Student: The target is a nuclear transport factor 2 family protein from Rhizobium leguminosarum: MQSSAAAILERWSEAERRGSALDLLEVLADQFVGVGPVGFVLSRETWVARFADGWAYESLVLDDVTFRGAGDWRIGVGTVSQEGVFQGRRTEGRFRATFVLDIGHGKVVAIQFTPIAEPPKTVKT

The starting design is an 87-residue minibinder: MKRSPEEIIRRFLEALDSSSAEEFGLSEEEFARFKRRVEGIYRAVRANPEKAREPRGEKYALFKLQLAAARAGDEALRLLRRILEEA

The predicted pose of the binder on its target:
Amino acid sequence: MQSSAAAILERWSEAERRGSALDLLEVLADQFVGVGPVGFVLSRETWVARFADGWAYESLVLDDVTFRGAGDWRIGVGTVSQEGVFQGRRTEGRFRATFVLDIGHGKVVAIQFTPIAEPPKTVKT
Amino acid sequence: MKRSPEEIIRRFLEALDSSSAEEFGLSEEEFARFKRRVEGIYRAVRANPEKAREPRGEKYALFKLQLAAARAGDEALRLLRRILEEA
């Protein structure tokens, strides 16, 4: 049986992949806050508006997600790898993501992305 | 057949007119503001139906309706989902 936290993140990631404003509005808390990898602070409305403004995912993958917390809360930490197009321009990125989850209400309350620095080339051998 | 944004919004308004503020967890003032917002969206679509039938216009009209429902709360979003799924 999957944990409630994993199920909430699956709903969130599927809503993102589909670009579904309705699904995203249902899984994000009223007071949701998202912080993008450049540092912009987005409300639930402005986070969802990305799709109306022309963002579309080509892929979104969550890896190595771990959870901590108790009671009605969890904090998830994992890796987000994404590819997408914004108004005709393709972009991609890999981020460490922190999720704050209210599992009592089945909502994502906060997301923070941090870019993952690429290791120095001399590390590959 | 896919229903137009005008038809979707009309059905949503009809459902709201047969509902009470309490069903959405709203005060009477909040519910009235919510209905006025949806009515405004409906009027905008009717004022320019050719634009609303274009793919971008359809997406925008539905997005505005989704936002209005989200501001009203989870019950309003559930109602909107039912209407969209019936389309």

Where do they meet?

Tutor: The binder's fourth and fifth helices lie against two largely helical stretches of the target. One carries Ala21, Leu22 and Leu25 beside the acidic Asp23 and Glu26. The other carries Val48, Ala49 and Ala52 between Glu45 and Asp53. Every structure here is computed, and every verdict on binding is inferred from those structures, never measured.

Student: Each round changes binder residues in the best design so far, which is the reference. What happens with Phe63 to Val plus Arg71 to Glu?

Tutor: Phe63 rests on the target's Val48, Ala49 and Ala52, while Arg71 grazes its Arg44 and Glu45. The pair is expected to hurt, and no reliable complex emerges. Valine may be too short to cover that hydrophobic patch, though this round cannot separate the changes.

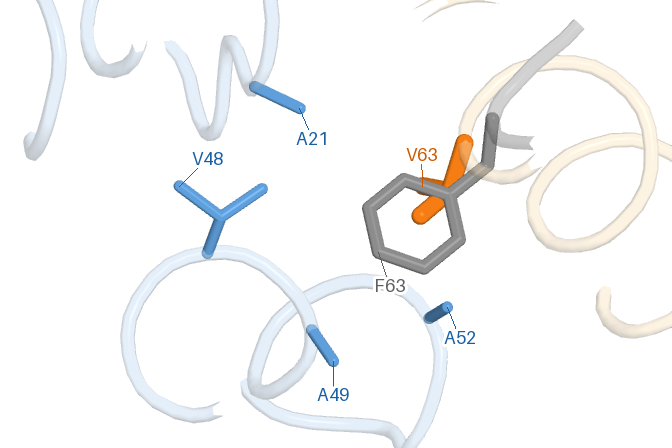
Phe63 to Val near Ala21, Val48, Ala49 and Ala52, with the old side chain gray, the new one orange and target residues blue. Only one of the repeated predictions is pictured each time, with dashes for its possible hydrogen bonds; the discussion ignores those that don't recur across predictions.

Student: What about Phe63 to Gly with Leu77 to Tyr?

Tutor: Besides Phe63, this replaces a leucine lying against the target's Leu25 and Glu26. It is predicted to impair binding severely, leaving the binder's placement uncertain. Glycine removes the ring and can loosen a helix, while tyrosine may crowd its neighbors.

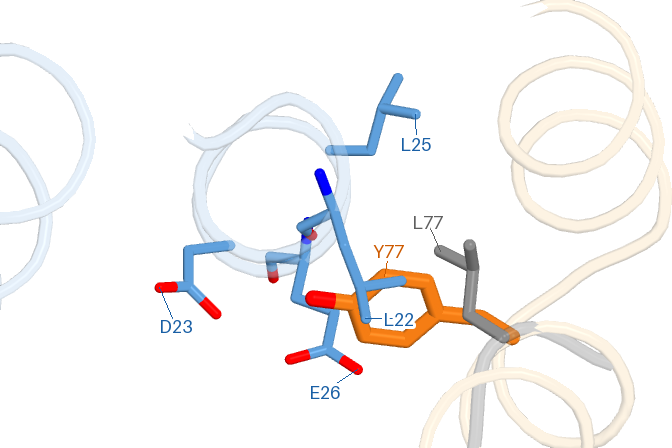
Leu77 to Tyr, overlaid on the earlier pose, near target Leu22, Asp23, Leu25 and Glu26.

Student: And Arg71 to Glu alone, replacing those light contacts with target Arg44 and Glu45?

Tutor: Predicted binding is about unchanged. The glutamate still brushes Arg44. Since this charge reversal is tolerated, Phe63 to Val probably caused the first round's loss.

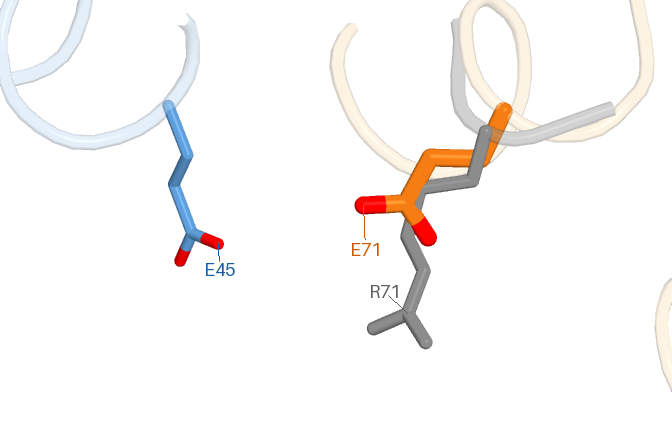
Arg71 to Glu beside target Glu45.

Student: Next is Lys59 to Tyr with Leu67 to Lys.

Tutor: Lys59 skims the target's Phe51, and Leu67 leans on its Glu45. Together the changes are expected to hurt badly, with no dependable binding arrangement. Lysine might seem a good partner for Glu45, but it could put charge where a nonpolar side chain fits better. The tyrosine may also be responsible.

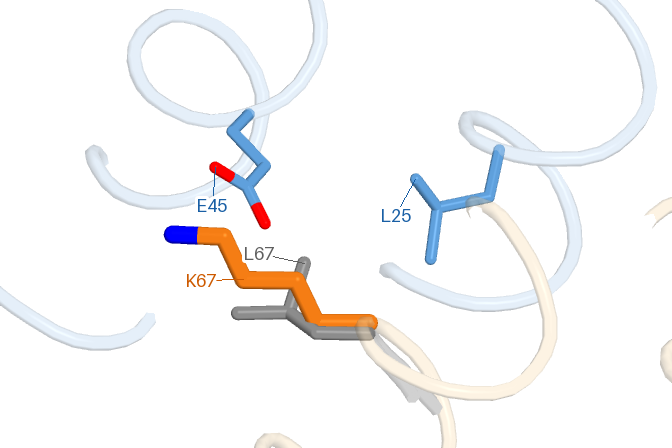
Leu67 to Lys, overlaid on the earlier pose, near target Leu25 and Glu45.

Student: How does Gln66 to Glu fare?

Tutor: Gln66 sits against the target's Leu22. The change is predicted to impair binding, and the complex becomes uncertain. The two side chains have nearly the same shape, so the likely cost is placing a negative charge against a hydrophobic surface.

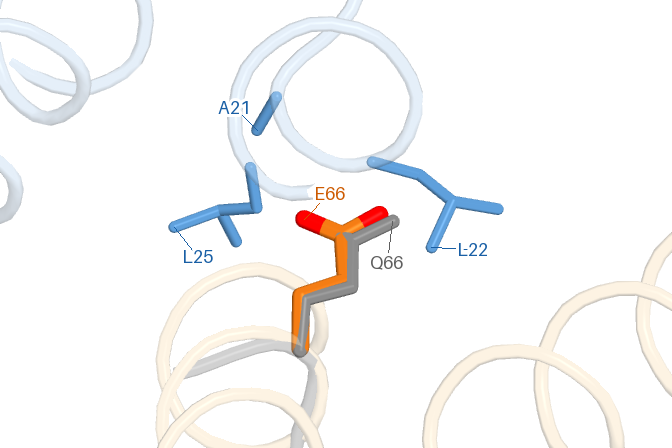
Gln66 to Glu near target Ala21, Leu22 and Leu25.

Student: Suppose Lys59 goes to Val and Arg71 to Tyr?

Tutor: Both touch the target lightly, Lys59 at Phe51 and Arg71 at Arg44 and Glu45. The combination is expected to hurt a great deal, and no convincing fit appears. Such faint contacts do not explain that, although both rounds replacing Lys59 have now fared poorly.

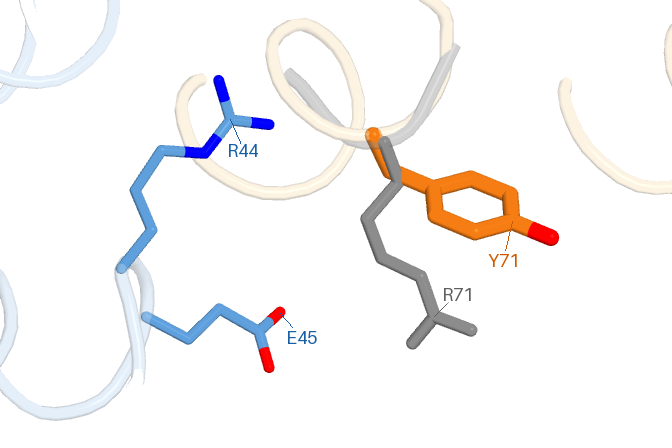
Arg71 to Tyr, overlaid on the earlier pose, near target Arg44 and Glu45.

Student: What of Asp74 to Gly with Arg81 to Lys?

Tutor: Asp74 forms a salt bridge with the target's Lys107. Arg81 lies on its Leu22 and bridges to Asp23 and Glu26. This pair is predicted to impair binding, without a trustworthy pose. Glycine gives up a charge pair, and lysine may not span two acids as arginine's broad tip can.

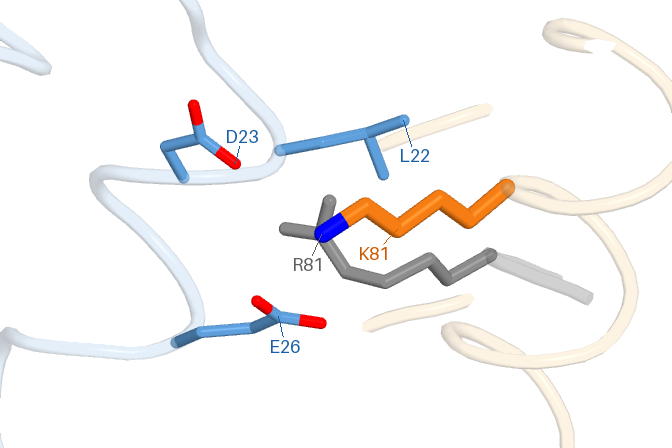
Arg81 to Lys near target Leu22, Asp23 and Glu26.

Student: Then Gln66 to Ser with Leu67 to Met, where the old residues meet target Leu22 and Glu45, respectively?

Tutor: That is expected to help greatly, and the variant becomes the reference. Ser66 lightly touches the target's Ala21, Leu22 and Leu25, while Met67 keeps the Glu45 contact and also reaches Leu25. A small, neutral residue may let the helix settle while flexible methionine links the two target stretches, but neither change can claim the credit alone.

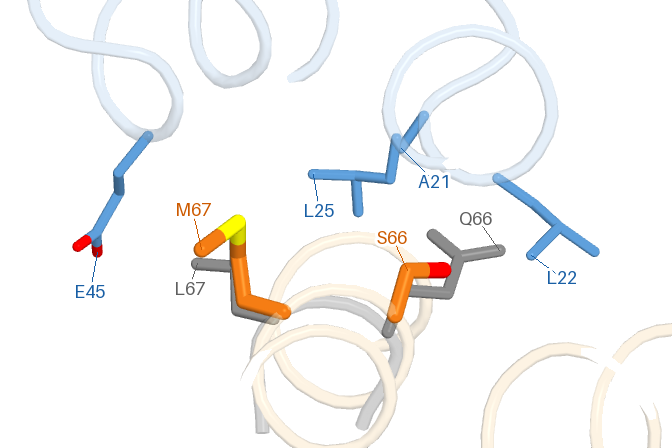
Gln66 to Ser and Leu67 to Met near target Ala21, Leu22, Leu25 and Glu45.

Student: From there, what about Arg56 to Met with Leu77 to Val?

Tutor: Arg56 brushes the target's Ala52, Asp53 and Gln87, and Leu77 rests on its Leu25. The changes are expected to hurt. Met56 settles on Ala52, Val77 meets Leu22 and Glu26 instead of Leu25, and the binder's Ser66 moves against Leu22. Uncovering part of Leu25 may cost more than these new contacts return.

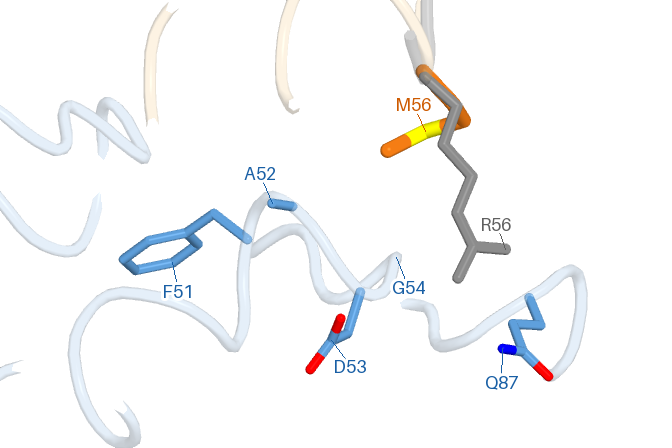
Arg56 to Met near target Phe51, Ala52, Asp53, Gly54 and Gln87.

Student: And Arg56 to Val with Tyr60 to Arg?

Tutor: Like Arg56, Tyr60 only skims the target's Ala52. The pair is expected to make little difference, so the reference stays. Val56 has no lasting target contact, and Arg60 still grazes Ala52. Either both changes matter little or they cancel.

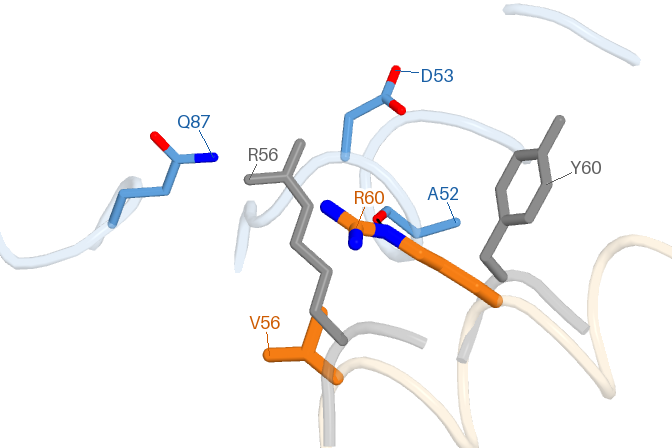
Arg56 to Val and Tyr60 to Arg near target Ala52, Asp53 and Gln87.

Student: How about Arg56 to Ile with Arg81 to Leu?

Tutor: Arg56 has its light contacts, while Arg81 covers target Leu22 and pairs with Asp23 and Glu26. Replacing them is predicted to impair binding sharply, and the pose becomes unreliable. Leucine cannot form salt bridges, and the similar valine was tolerated at 56, so suspicion falls on position 81.

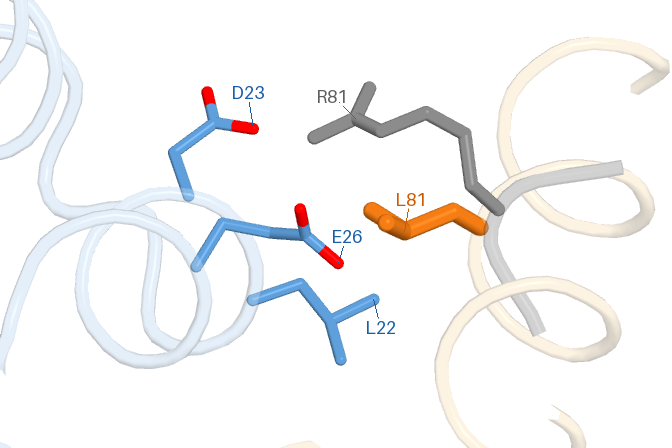
Arg81 to Leu near target Leu22, Asp23 and Glu26.

Student: What follows from Phe63 to Arg with Ala70 to Tyr?

Tutor: In this reference, Phe63 lies across the target's Glu45, Val48, Ala49 and Ala52, and Ala70 sits against its Leu25. These changes are expected to hurt severely, with no credible complex. Arginine brings charge to a largely nonpolar patch, and tyrosine may not fit in alanine's space.

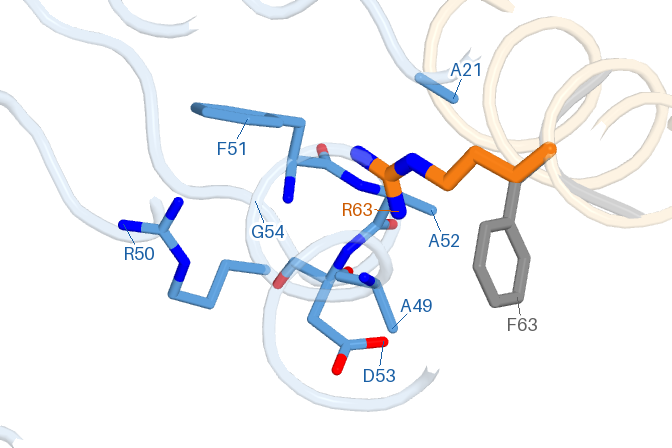
Phe63 to Arg, overlaid on the earlier pose, near target Ala21 and Ala49 through Gly54.

Student: Now Tyr60 to Arg with Lys64 to Arg?

Tutor: Tyr60 grazes the target's Ala52, and Lys64 has no persistent target contact. This pair is predicted to improve binding and is carried into the reference. Arg60 lies against Ala52 and forms a salt bridge with target Asp53, while Arg64 stays clear. The bridge is a plausible reason, but it was absent when Arg60 came with Val56, so its neighbors may matter.

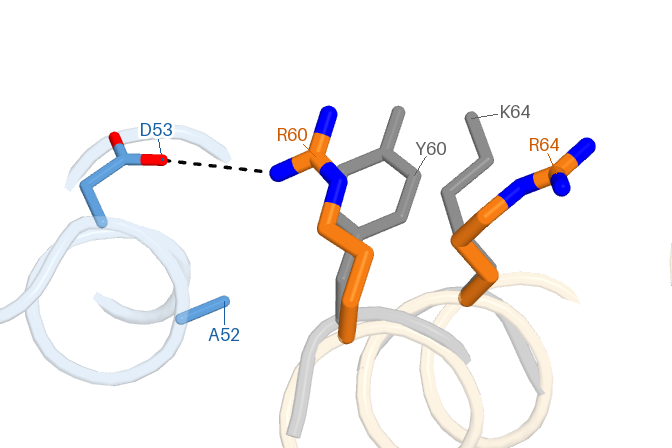
Tyr60 to Arg and Lys64 to Arg near target Ala52 and Asp53.

Student: What does Val38 to Ile do?

Tutor: Val38, in the binder's second helix, makes no steady contact with the target. Predicted binding stays about level, and the change is not kept. Isoleucine makes no contact either, as one might expect of a conservative swap away from the site.

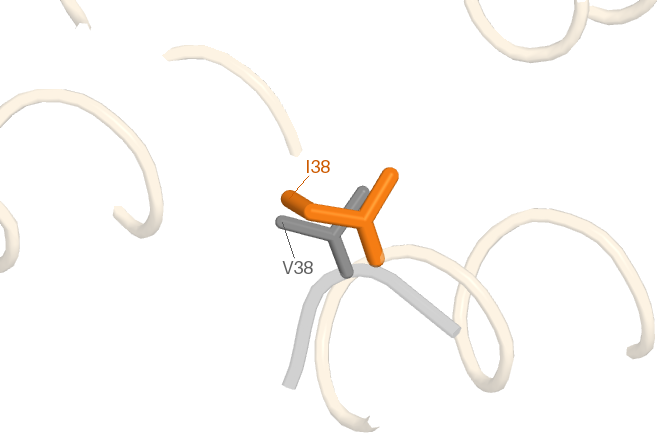
Val38 to Ile, with no target residue close enough to draw.

Student: And Lys59 to Leu?

Tutor: In the current reference, Lys59 donates a hydrogen bond to the backbone of target Gly19. The change is expected to hurt. Leucine merely brushes the target's Phe51 and Ala52, and its side chain cannot donate that bond. Tyrosine and valine also lack lysine's long, charged arm, which may have mattered earlier.

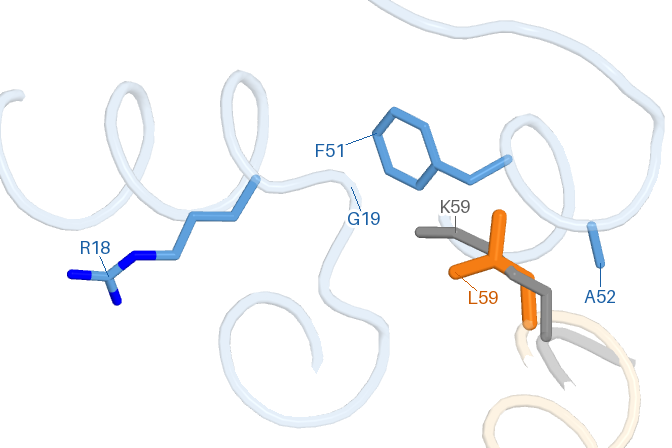
Lys59 to Leu near target Arg18, Gly19, Phe51 and Ala52.

Student: Next comes Val45 to Ala with Leu80 to Met.

Tutor: The binder's Val45 stays off the target, while Leu80 presses on target Leu22. Together the changes are predicted to impair binding. Met80 still meets Leu22 and Ala45 remains clear, so the contacts offer no explanation. The smaller alanine might weaken the binder's own packing.

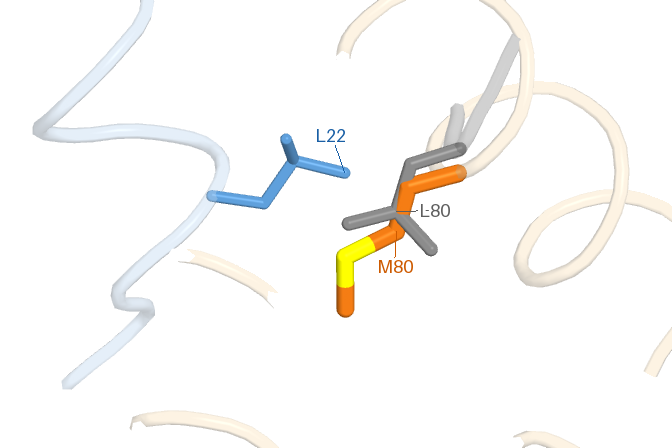
Leu80 to Met beside target Leu22.

Student: What about Val38 to Ile with Ile41 to Leu?

Tutor: Neither residue has a lasting target contact. The pair is expected to neither help nor hurt, and the reference stands. Both replacements remain off the interface and preserve the second helix's hydrophobic character.

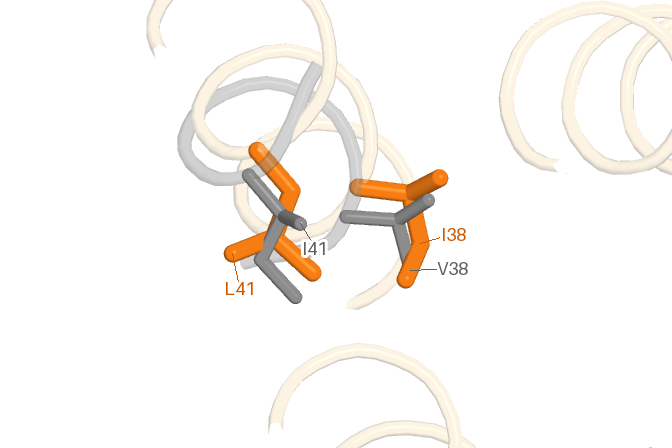
Val38 to Ile and Ile41 to Leu, with no target residue close enough to draw.

Student: And Arg56 to Ser with Arg81 to Met?

Tutor: Arg56 still skims target Ala52, Asp53 and Gln87, and Arg81 still engages Leu22, Asp23 and Glu26. This is predicted to impair binding heavily, leaving no well-defined complex. Methionine offers length without charge. Every round replacing Arg81 has lost ground, suggesting its salt bridges matter, though it was never changed alone.

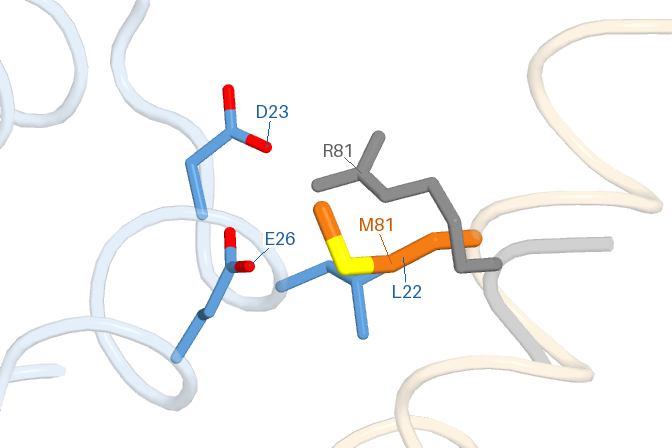
Arg81 to Met near target Leu22, Asp23 and Glu26.

Student: What happens with Leu84 to Met?

Tutor: Leu84 only just reaches the target's Leu22. The change is expected to help and joins the reference. Met84 rests firmly on Leu22, probably because its longer side chain closes the gap. The gain comes even though the binder's Asp74 now sits near the like-charged target Asp30.

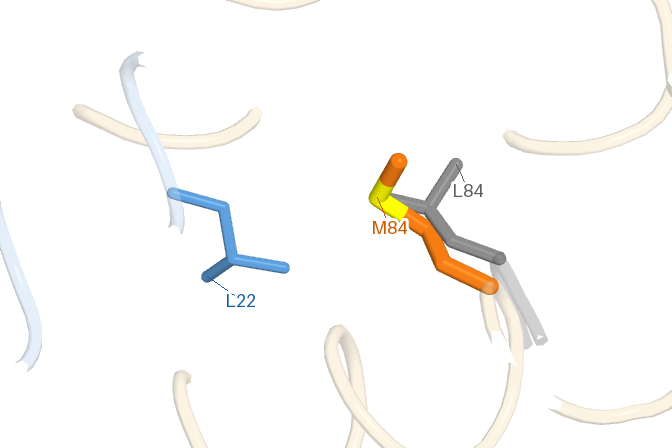
Leu84 to Met beside target Leu22.

Student: Which design is best overall?

Tutor: That one, carrying Tyr60 to Arg, Lys64 to Arg, Gln66 to Ser, Leu67 to Met and Leu84 to Met. Its interface is modelled with confidence, and it is predicted to bind far better than the start: MKRSPEEIIRRFLEALDSSSAEEFGLSEEEFARFKRRVEGIYRAVRANPEKAREPRGEKRALFRLSMAAARAGDEALRLLRRIMEEA

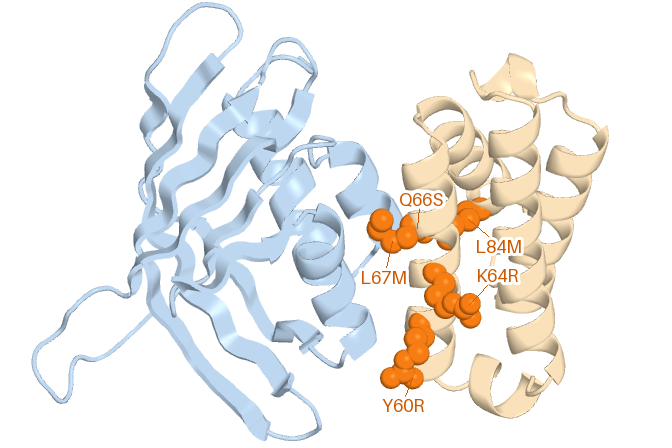
The final complex, with the target pale blue, the binder pale orange and side chains that differ from the start as orange spheres.

Student: So what does this target want from a binder?

Tutor: The predictions favor hydrophobic cover with charged residues at its edges. An aromatic Phe63 spans the target's Ala21, Val48, Ala49 and Ala52. Met67, a small Ala70 and Leu77 cover target Leu25, while Leu80 and Met84 cover Leu22. Position 66 appears to suit a small, neutral residue, at least alongside Met67.

At the edges, they favor Arg81 pairing with target Asp23 and Glu26, and Lys59 bonding to the backbone of Arg18 and Gly19. Arginines at 60 and 64 are favored together, although Arg60's bridge to target Asp53 does not persist in the final model. Arg71 pairs with target Glu45 there, but tolerated glutamate earlier.

The predictions argue against negative charge at 66 and leucine at 59. Less directly, since these changes came in pairs, they discourage shrinking or charging position 63, putting lysine at 67 or bulk at 70, resizing Leu77 and giving up Arg81.